The surface of L-rhamnose 1-epimerase covered by this antibody Fv is mostly helical, assembled from two separate stretches of sequence. It has a nonpolar patch of tryptophan, phenylalanine and leucine, an arginine alongside, and several acidic side chains nearby.

Target sequence: MQRIAQVARLLPELREQYLALHSEVWPGVESTLRAAHIRNYSIFLHGDMLFAYYEYHGQDFAADLDTIKDDPETQRWWTFTDPCQVPWPDSATGSRWADLPEIWHLGDDPSPTAEES

Starting Fv: VH: EVQLVQSGAEVKKPGESLKISCKGSGYTSTRVIIGWVRQMPGKGLEWMGDILPSTNMATYSEKFKVQVTISADKSISTAYLQWSSLKASDTAMYYCAREGEEEETGRPFGLDYWGQGTLVTVSS VL: DIVMTQTPLSLSVTPGQPASISCRSSQSLQYGETDNYLHWYLQKPGQSPQLLIYKASNRFSGVPDRFSGSGSGTDFTLKISRVEAEDVGVYYCSQTRKATITFGQGTKVEIK

Folding the sequences together gives this model.
């Protein structure tokens, strides 16, 4: 399982449109994400900054990302969401989302284990 | 019953502005996309772009993105196609059409219901 | 853009005889194992286009069963088992595999 965190920026004048889109995400977009083994996907907002977190539970992340990119409904969905976002300043490709390195993680509670000597 | 009713035929001169309308009824989904399709006299169908009325956000084919504005007023279930300055080459029939959704998956498929068309004639 | 090519562009049919129209796409319209985002429309003289077949083989509501669609990938066919006078018009294929929708040039069907 991999944890992914990303950041993006909204255009202030299209903030309400972005929020309206995410009040009812299209069923095909949601099902495509689930089929790509993505779970616990949240998008958080502070000011004009978006923070996304999700967990990937598959075995080939690059291949599963390609299946998302190939989905016709997701491609259509992006024609509405992409204009709401600003390209990330340091992106080599003008990408709207920048990946954030994980610098610390608190794991689950340790399993009870027999004391061994 | 799903219906798309378009505004009536228009006769215009080059340089004039125009806004034509498409009023939908018979459905309640907020995810419904309304597309615009041009048919020049004696020619085939061309997709111009579409709009998601709930957000008033439009997408455009590359060919039409600087030539027209697509907008909507969701309070009256109406989509619009607008020119700021008509050309003789804009003479055509213009259709609005609704994108259909599969019952089982909610995934879109083709254009299931079409308006009656609005004939726009631009002549000097 | 995905280019859609129809053949023939014109078809003259004796009433009661079958008709077949071919549509080819410049890219695969297949998504997953079974879905093909290819649709067929009929525009009768003086009327708006109407949906006949969606996703290659599914008849739309109210469409007579003499209309059937088949094919996958890049090659698709619309068949009319017995052409009737009301079937005259221009038939278009269209793809929604990509966000930019494109149509074939149309096939005019006439009764001779």
């Amino acid at each position: 399982m991999q944890r992914i965190a990303q950041v993006a920026r909204l255009l202030p004048e299209l903030r309400e449109q972005y929020l309206a889109l995410h009040s009812e995400v299209w069923p095909g977009v949601e099902s495509t994400l689930r089929a790509a083994h993505i779970r616990n996907y949240s998008i958080f907002l502070h000011g004009d900054m978006l923070f996304a977190y999700y967990e990937y539970h598959g075995q080939d992340f690059a291949a599963d990302l390609d299946t998302i990119k190939d989905d016709p409904e997701t491609q259509r969905w992006w024609t509405f969401t992409d204009p709401c976002q600003v390209p990330w300043p340091d992106s080599a490709t003008g990408s709207r989302w920048a990946d954030l390195p994980e610098i610390w993680h608190l794991g689950d509670d340790p399993s009870p284990t027999a004391e061994e000597s | 019953e799903v219906q798309l009713v378009q505004s009536g035929a228009e006769v215009k001169k080059p340089g004039e502005s125009l806004k034509i309308s498409c009023k939908g009824s018979g459905y309640t989904s907020t995810r419904v996309i309304i597309g615009w399709v041009r048919q020049m006299p004696g020619k085939g169908l061309e997709w111009m772009g579409d709009i998601l009325p709930s957000t008033n956000m439009a997408t455009y084919s590359e060919k039409f993105k600087v030539q027209v504005t697509i907008s909507a007023d969701k309070s009256i279930s109406t989509a619009y196609l607008q020119w700021s300055s008509l050309k003789a080459s804009d003479t055509a029939m213009y259709y609005c059409a609704r994108e259909g959704e599969e019952e089982e998956t909610g995934r879109p498929f083709g254009l299931d219901y079409w308006g009656q068309g609005t004939l726009v004639t631009v002549s000097s | 853009d995905i280019v859609m090519t129809q053949t023939p562009l014109s078809l003259s049919v004796t009433p009661g005889q079958p008709a077949s129209i071919s549509c080819r796409s410049s890219q695969s319209l297949q998504y997953g194992e079974t879905d093909n985002y290819l649709h067929w429309y009929l525009q009768k003289p003086g009327q708006s286009p109407q949906l006949l077949i969606y996703k290659a083989s599914n008849r739309f509501s109210g469409v007579p069963d003499r209309f059937s669609g088949s094919g996958s990938g890049t090659d698709f066919t619309l068949k009319i088992s017995r052409v009737e006078a009301e079937d005259v018009g221009v038939y278009y294929c269209s793809q929604t595999r990509k966000a930019t929708i494109t149509f074939g040039q149309g096939t005019k069907v006439e009764i001779k």

Every structure and every effect on binding described here is computed, not measured. Numbering is sequential along each chain and follows no antibody scheme.

At the start, heavy-chain CDR-H1 and CDR-H2 cover target Leu21, Trp26 and Phe80, while heavy-chain Asp50 and Glu99 pair with target Arg76. CDR-H3 and the light-chain loops meet the target segment from Asp70 to Glu73. Each mutant is made from, and compared with, the working design, meaning the best so far.

## Light-chain Arg97→Leu

Light-chain Arg97, in CDR-L3, forms a salt bridge with target Asp70, hydrogen-bonds to its backbone and rests against Pro72. The complex with the Arg97→Leu mutant is predicted to be less tight than the starting one.

Leucine keeps the contact with target Pro72 but offers Asp70 neither a charge nor a side-chain donor, which probably explains the loss. Light-chain Tyr31 also gives up its hydrogen bond to target Asp71. Arginine stays.

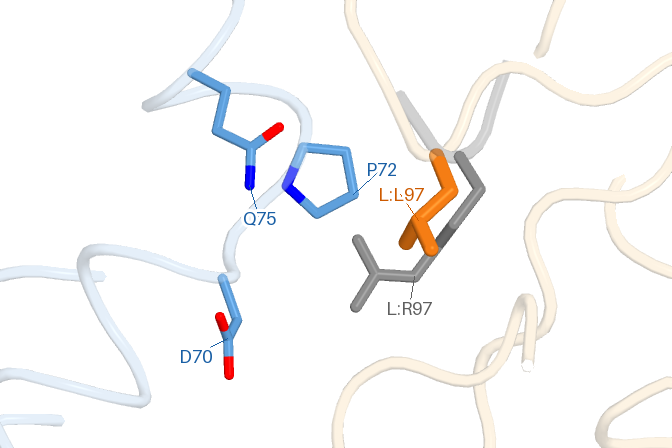
Light-chain Arg97→Leu, with the old side chain in gray, the new one in orange, and target Asp70, Pro72 and Gln75 in blue. Throughout, dashed lines are the polar contacts of just the one model drawn; the text counts only contacts that most of the models share.

## Heavy-chain Leu52→Val / light-chain Tyr31→Val

Heavy-chain Leu52, in CDR-H2, lies against target Phe80. Light-chain Tyr31, in CDR-L1, covers target Asp71 and Pro72 and hydrogen-bonds to the aspartate. All told, the double valine mutant is predicted to bind far more weakly.

The Fv cannot be placed reliably, so there are no new contacts to read. A short, branched valine might fail to reach its partner at either site, but the two effects cannot be separated. Neither change is kept.

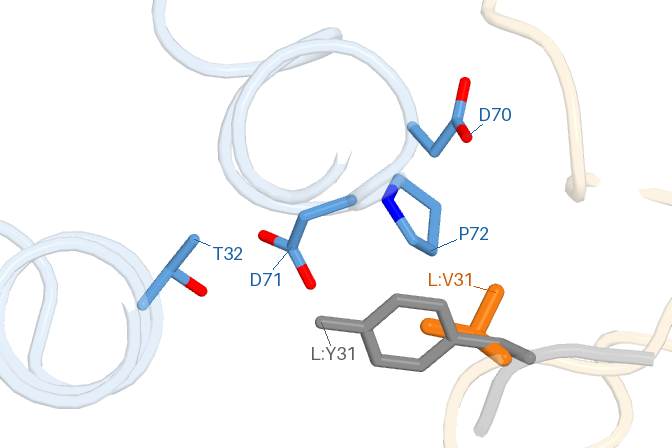
Light-chain Tyr31→Val, with target Thr32, Asp70, Asp71 and Pro72.

## Heavy-chain Arg107→Lys / light-chain Tyr31→Ser

Heavy-chain Arg107, in CDR-H3, hydrogen-bonds to target Ser31, Thr32 and the Gly28 backbone, and pairs with Asp71. Light-chain Tyr31 touches that same aspartate and target Pro72. Introduced together, lysine and serine are neutral for predicted binding.

Lysine retains only the salt bridge, while serine touches target Pro72 and hydrogen-bonds to the Asp70 backbone. This suggests that the tyrosine ring and the arginine's hydrogen bonds are dispensable when such polar contacts remain. The working design is unchanged.

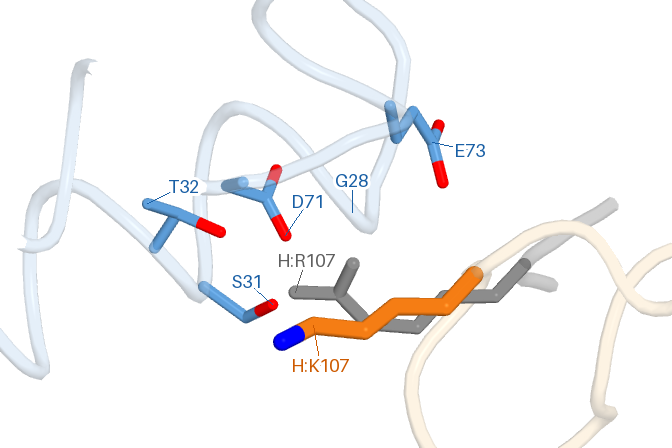
Heavy-chain Arg107→Lys, with target Gly28, Ser31, Thr32, Asp71 and Glu73.

## Heavy-chain Thr55→Val

Heavy-chain Thr55, in CDR-H2, sits against target Leu21. The modelled complex with the Thr55→Val mutant is tighter than that of the working design.

Valine keeps target Leu21 and adds Gln17. It has nearly the shape of threonine, with a methyl in place of the hydroxyl, so the gain probably comes from a better match to a nonpolar helix surface. The change is carried forward.

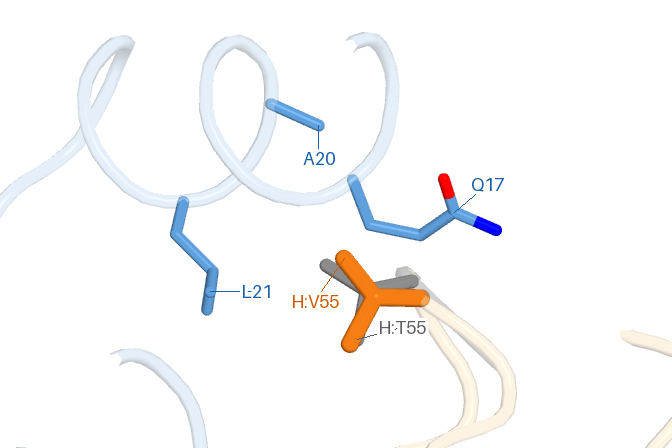
Heavy-chain Thr55→Val, with target Gln17, Ala20 and Leu21.

## Heavy-chain Val55→Trp / Glu99→Ser

Heavy-chain Val55 touches target Gln17 and Leu21, and heavy-chain Glu99, in CDR-H3, forms a salt bridge with target Arg76. Overall, this mutant is expected to bind much more weakly.

Tryptophan lies on target Ala20 and Leu21 and hydrogen-bonds to the Ala20 backbone, while nearby heavy-chain Met57 loses target Pro83 and Cys84. Serine hardly reaches target Arg76. The bulky ring may disturb CDR-H2, or serine may leave the arginine poorly covered, or both. The pair is dropped.

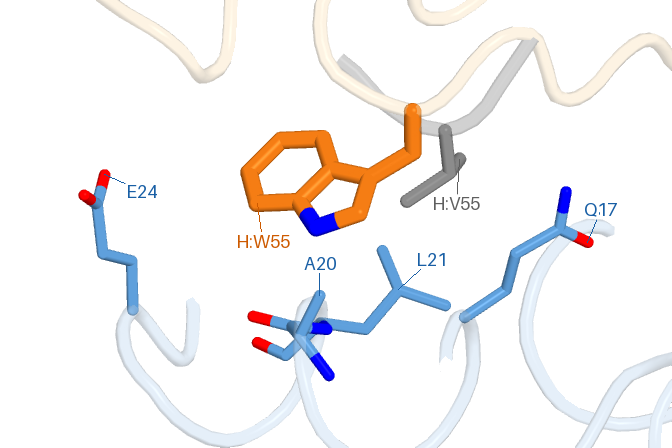
Heavy-chain Val55→Trp, with target Gln17, Ala20, Leu21 and Glu24.

## Heavy-chain Ile33→Trp

Heavy-chain Ile33, in CDR-H1, sits among target Trp26, Arg76 and Phe80. In this binder, Ile33→Trp is a large setback for predicted binding.

No trustworthy arrangement of the complex emerges. Isoleucine lies where the two stretches of the target meet, and there is plausibly no room for an indole, so it stays.

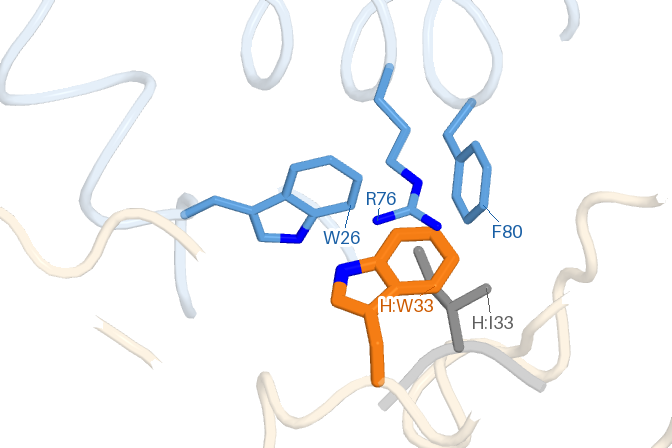
Heavy-chain Ile33→Trp, with target Trp26, Arg76 and Phe80.

## Heavy-chain Pro108→Tyr

Heavy-chain Pro108, in CDR-H3, touches only target Glu73. The complex with the Pro108→Tyr mutant is computed to hold together more tightly than that of the working design.

Tyrosine keeps that contact and extends to target Trp26, and its backbone hydrogen-bonds to Glu73. Both features probably help, since the ring adds packing surface and replacing proline frees a backbone NH. Heavy-chain Arg107 loses its hydrogen bond to target Ser31, apparently an affordable cost. Tyrosine joins the working design.

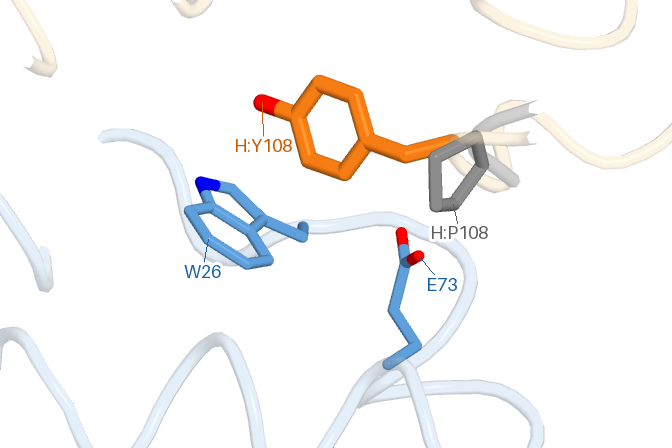
Heavy-chain Pro108→Tyr, with target Trp26 and Glu73.

## Heavy-chain Leu52→Pro

Here heavy-chain Leu52, which leans on target Phe80, is changed alone. On balance, the Leu52→Pro mutant is predicted to bind more weakly.

Proline still touches target Phe80, but heavy-chain Ile33 no longer does, and contacts gained elsewhere do not appear to compensate. The short, rigid ring may alter how the loops sit around the phenylalanine. A need for leucine's reach would also fit the earlier double valine mutant. Leucine is retained.

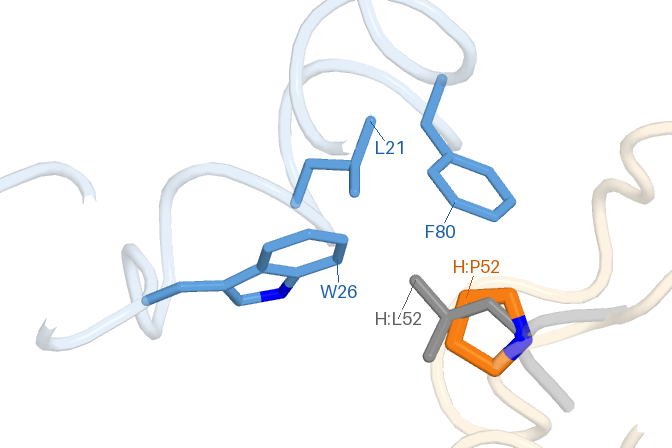
Heavy-chain Leu52→Pro, with target Leu21, Trp26 and Phe80.

## Heavy-chain Glu99→Leu / light-chain Ala99→Pro

Heavy-chain Glu99 lies against target Arg76 and pairs with its charge, and light-chain Ala99, in CDR-L3, touches the same arginine. Introduced together, these changes improve predicted binding.

Leucine gives up the salt bridge but stays against target Arg76, which heavy-chain Tyr108 now touches too. Proline spreads across target Gln75, Arg76 and Thr79. With heavy-chain Asp50 still supplying a countercharge, packing around the arginine may matter more than a second acid, and the earlier serine offered little of it. Neither change can be credited alone, and both are carried forward.

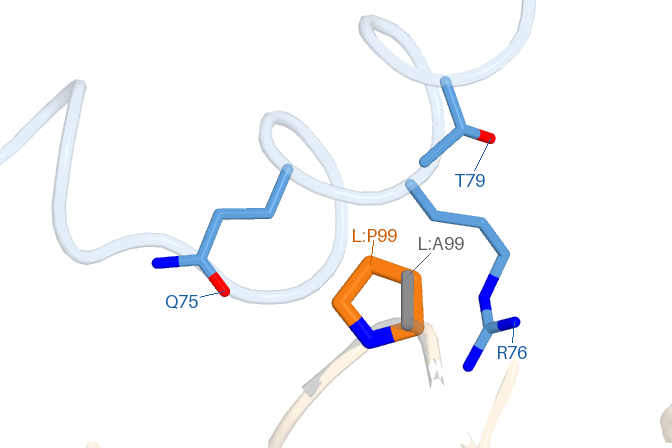
Light-chain Ala99→Pro, with target Gln75, Arg76 and Thr79.

## Light-chain Pro99→Glu

Light-chain Pro99 now spans target Gln75, Arg76 and Thr79. The complex with the Pro99→Glu mutant is predicted to be about as tight as that of the working design.

Glutamate touches only target Thr79 and forms no salt bridge with Arg76. Proline's wider contacts therefore seem unnecessary, which hints, without proving it, that heavy-chain Leu99 contributes to the preceding gain. Proline remains.

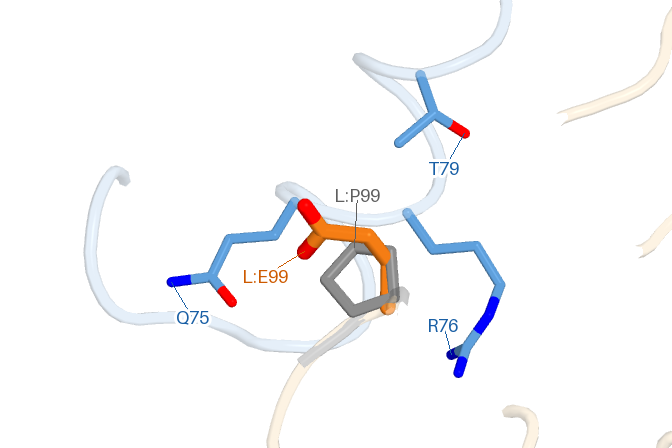
Light-chain Pro99→Glu, with target Gln75, Arg76 and Thr79.

## Light-chain Tyr37→Met

Light-chain Tyr37, in CDR-L1, rests on target Pro72. All told, the Tyr37→Met mutant is expected to bind much the same.

Methionine makes no lasting contact with the target. The lost packing is probably minor because light-chain Tyr31 and Arg97 still cover that proline. The change is not taken up.

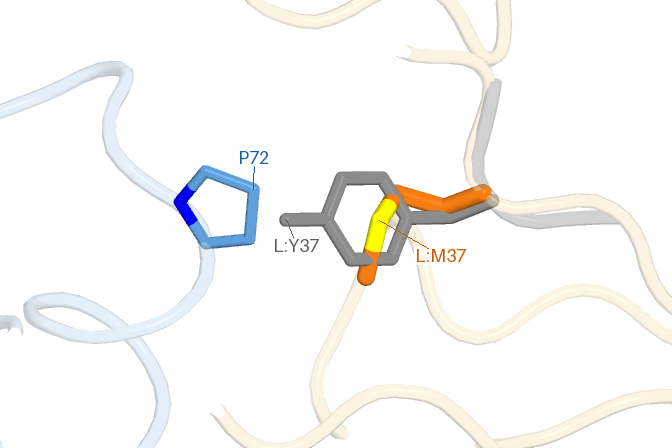
Light-chain Tyr37→Met, with target Pro72.

## Light-chain Tyr31→Lys

Light-chain Tyr31 hydrogen-bonds to target Asp71 and lies over it and Pro72. Placed in this binder, Tyr31→Lys is a neutral change for modelled binding.

Lysine touches both residues and replaces the hydrogen bond with a salt bridge, while heavy-chain Arg107 regains target Ser31. The trade looks even, perhaps because the cost of desolvating lysine offsets the ion pair. Tyrosine stays.

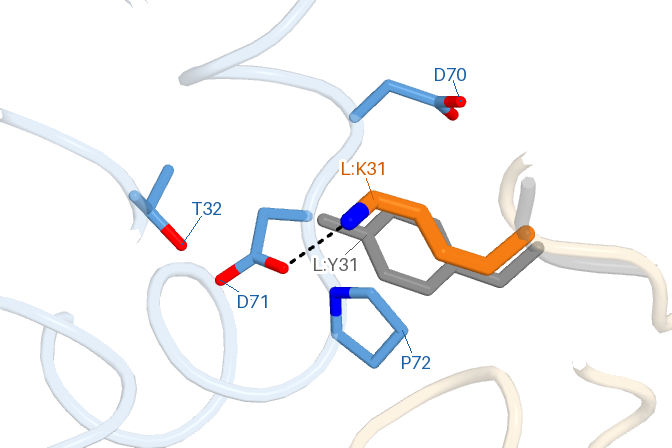
Light-chain Tyr31→Lys, with target Thr32, Asp70, Asp71 and Pro72.

## Heavy-chain Met57→Tyr

Heavy-chain Met57, in CDR-H2, reaches target Gln17, Phe80 and Cys84. The computed complex with the Met57→Tyr mutant is roughly as tight as that of the working design.

Tyrosine keeps target Gln17 and Phe80 and exchanges Cys84 for Pro83. Either large side chain seems to cover this patch adequately, and methionine is kept.

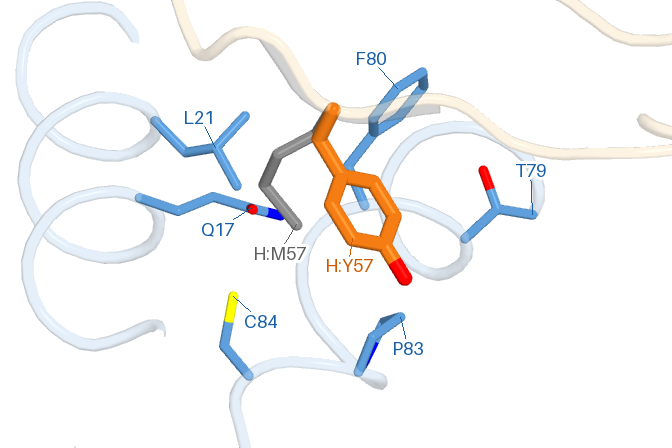
Heavy-chain Met57→Tyr, with target residues including Gln17, Phe80, Pro83 and Cys84.

## Heavy-chain Glu102→Asp

Heavy-chain Glu102, in CDR-H3, has no persistent partner on the target. Overall, the Glu102→Asp mutant is predicted to bind about the same.

Aspartate finds no partner either, so shortening the side chain at constant charge presumably leaves the interface alone. Glutamate remains.

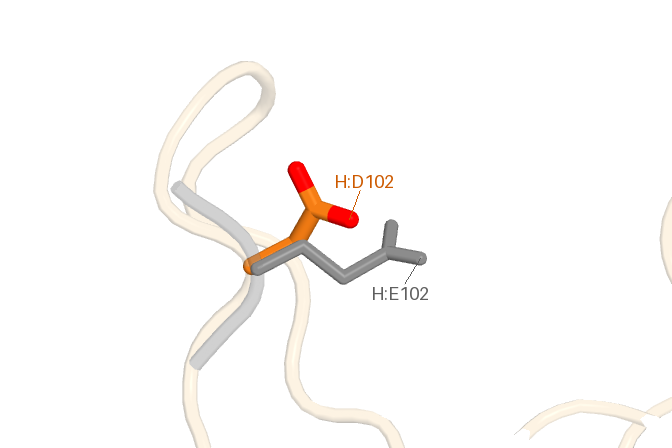
Heavy-chain Glu102→Asp, with no target residue close enough to be drawn.

## What the target wants from a binder

The best design combines heavy-chain Thr55→Val / Glu99→Leu / Pro108→Tyr with light-chain Ala99→Pro. It is predicted to bind far better than the start, and its interface is modelled with confidence.

Final Fv: VH: EVQLVQSGAEVKKPGESLKISCKGSGYTSTRVIIGWVRQMPGKGLEWMGDILPSVNMATYSEKFKVQVTISADKSISTAYLQWSSLKASDTAMYYCARLGEEEETGRYFGLDYWGQGTLVTVSS VL: DIVMTQTPLSLSVTPGQPASISCRSSQSLQYGETDNYLHWYLQKPGQSPQLLIYKASNRFSGVPDRFSGSGSGTDFTLKISRVEAEDVGVYYCSQTRKPTITFGQGTKVEIK

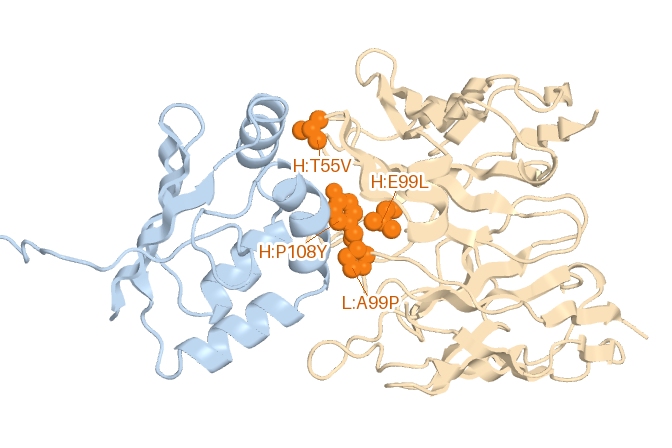
The whole final complex, with the target in pale blue, the binder in pale orange and the side chains that differ from the start as orange spheres.

The predictions favor well-fitted nonpolar side chains over target Leu21, Trp26 and Phe80: heavy-chain Ile33, Leu52 and Val55, plus the ring of heavy-chain Tyr108, whose backbone also bonds to target Glu73. Around target Arg76 they favor close packing, with heavy-chain Leu99 beside the countercharge of heavy-chain Asp50, which is itself untested.

The acidic segment appears to prefer positive or hydrogen-bonding partners, notably light-chain Arg97 for target Asp70. Near target Asp71, light-chain position 31 accepts tyrosine or lysine, or serine alongside heavy-chain Lys107. Heavy-chain positions 57 and 102 and light-chain positions 37 and 99 also show some latitude.

The predictions argue against tryptophan at heavy-chain 33, proline at heavy-chain 52 and a nonpolar replacement for light-chain Arg97. Valine at heavy-chain 52 or light-chain 31, tryptophan at heavy-chain 55 and serine at heavy-chain 99 are also suspect, though each is seen only as half of a pair.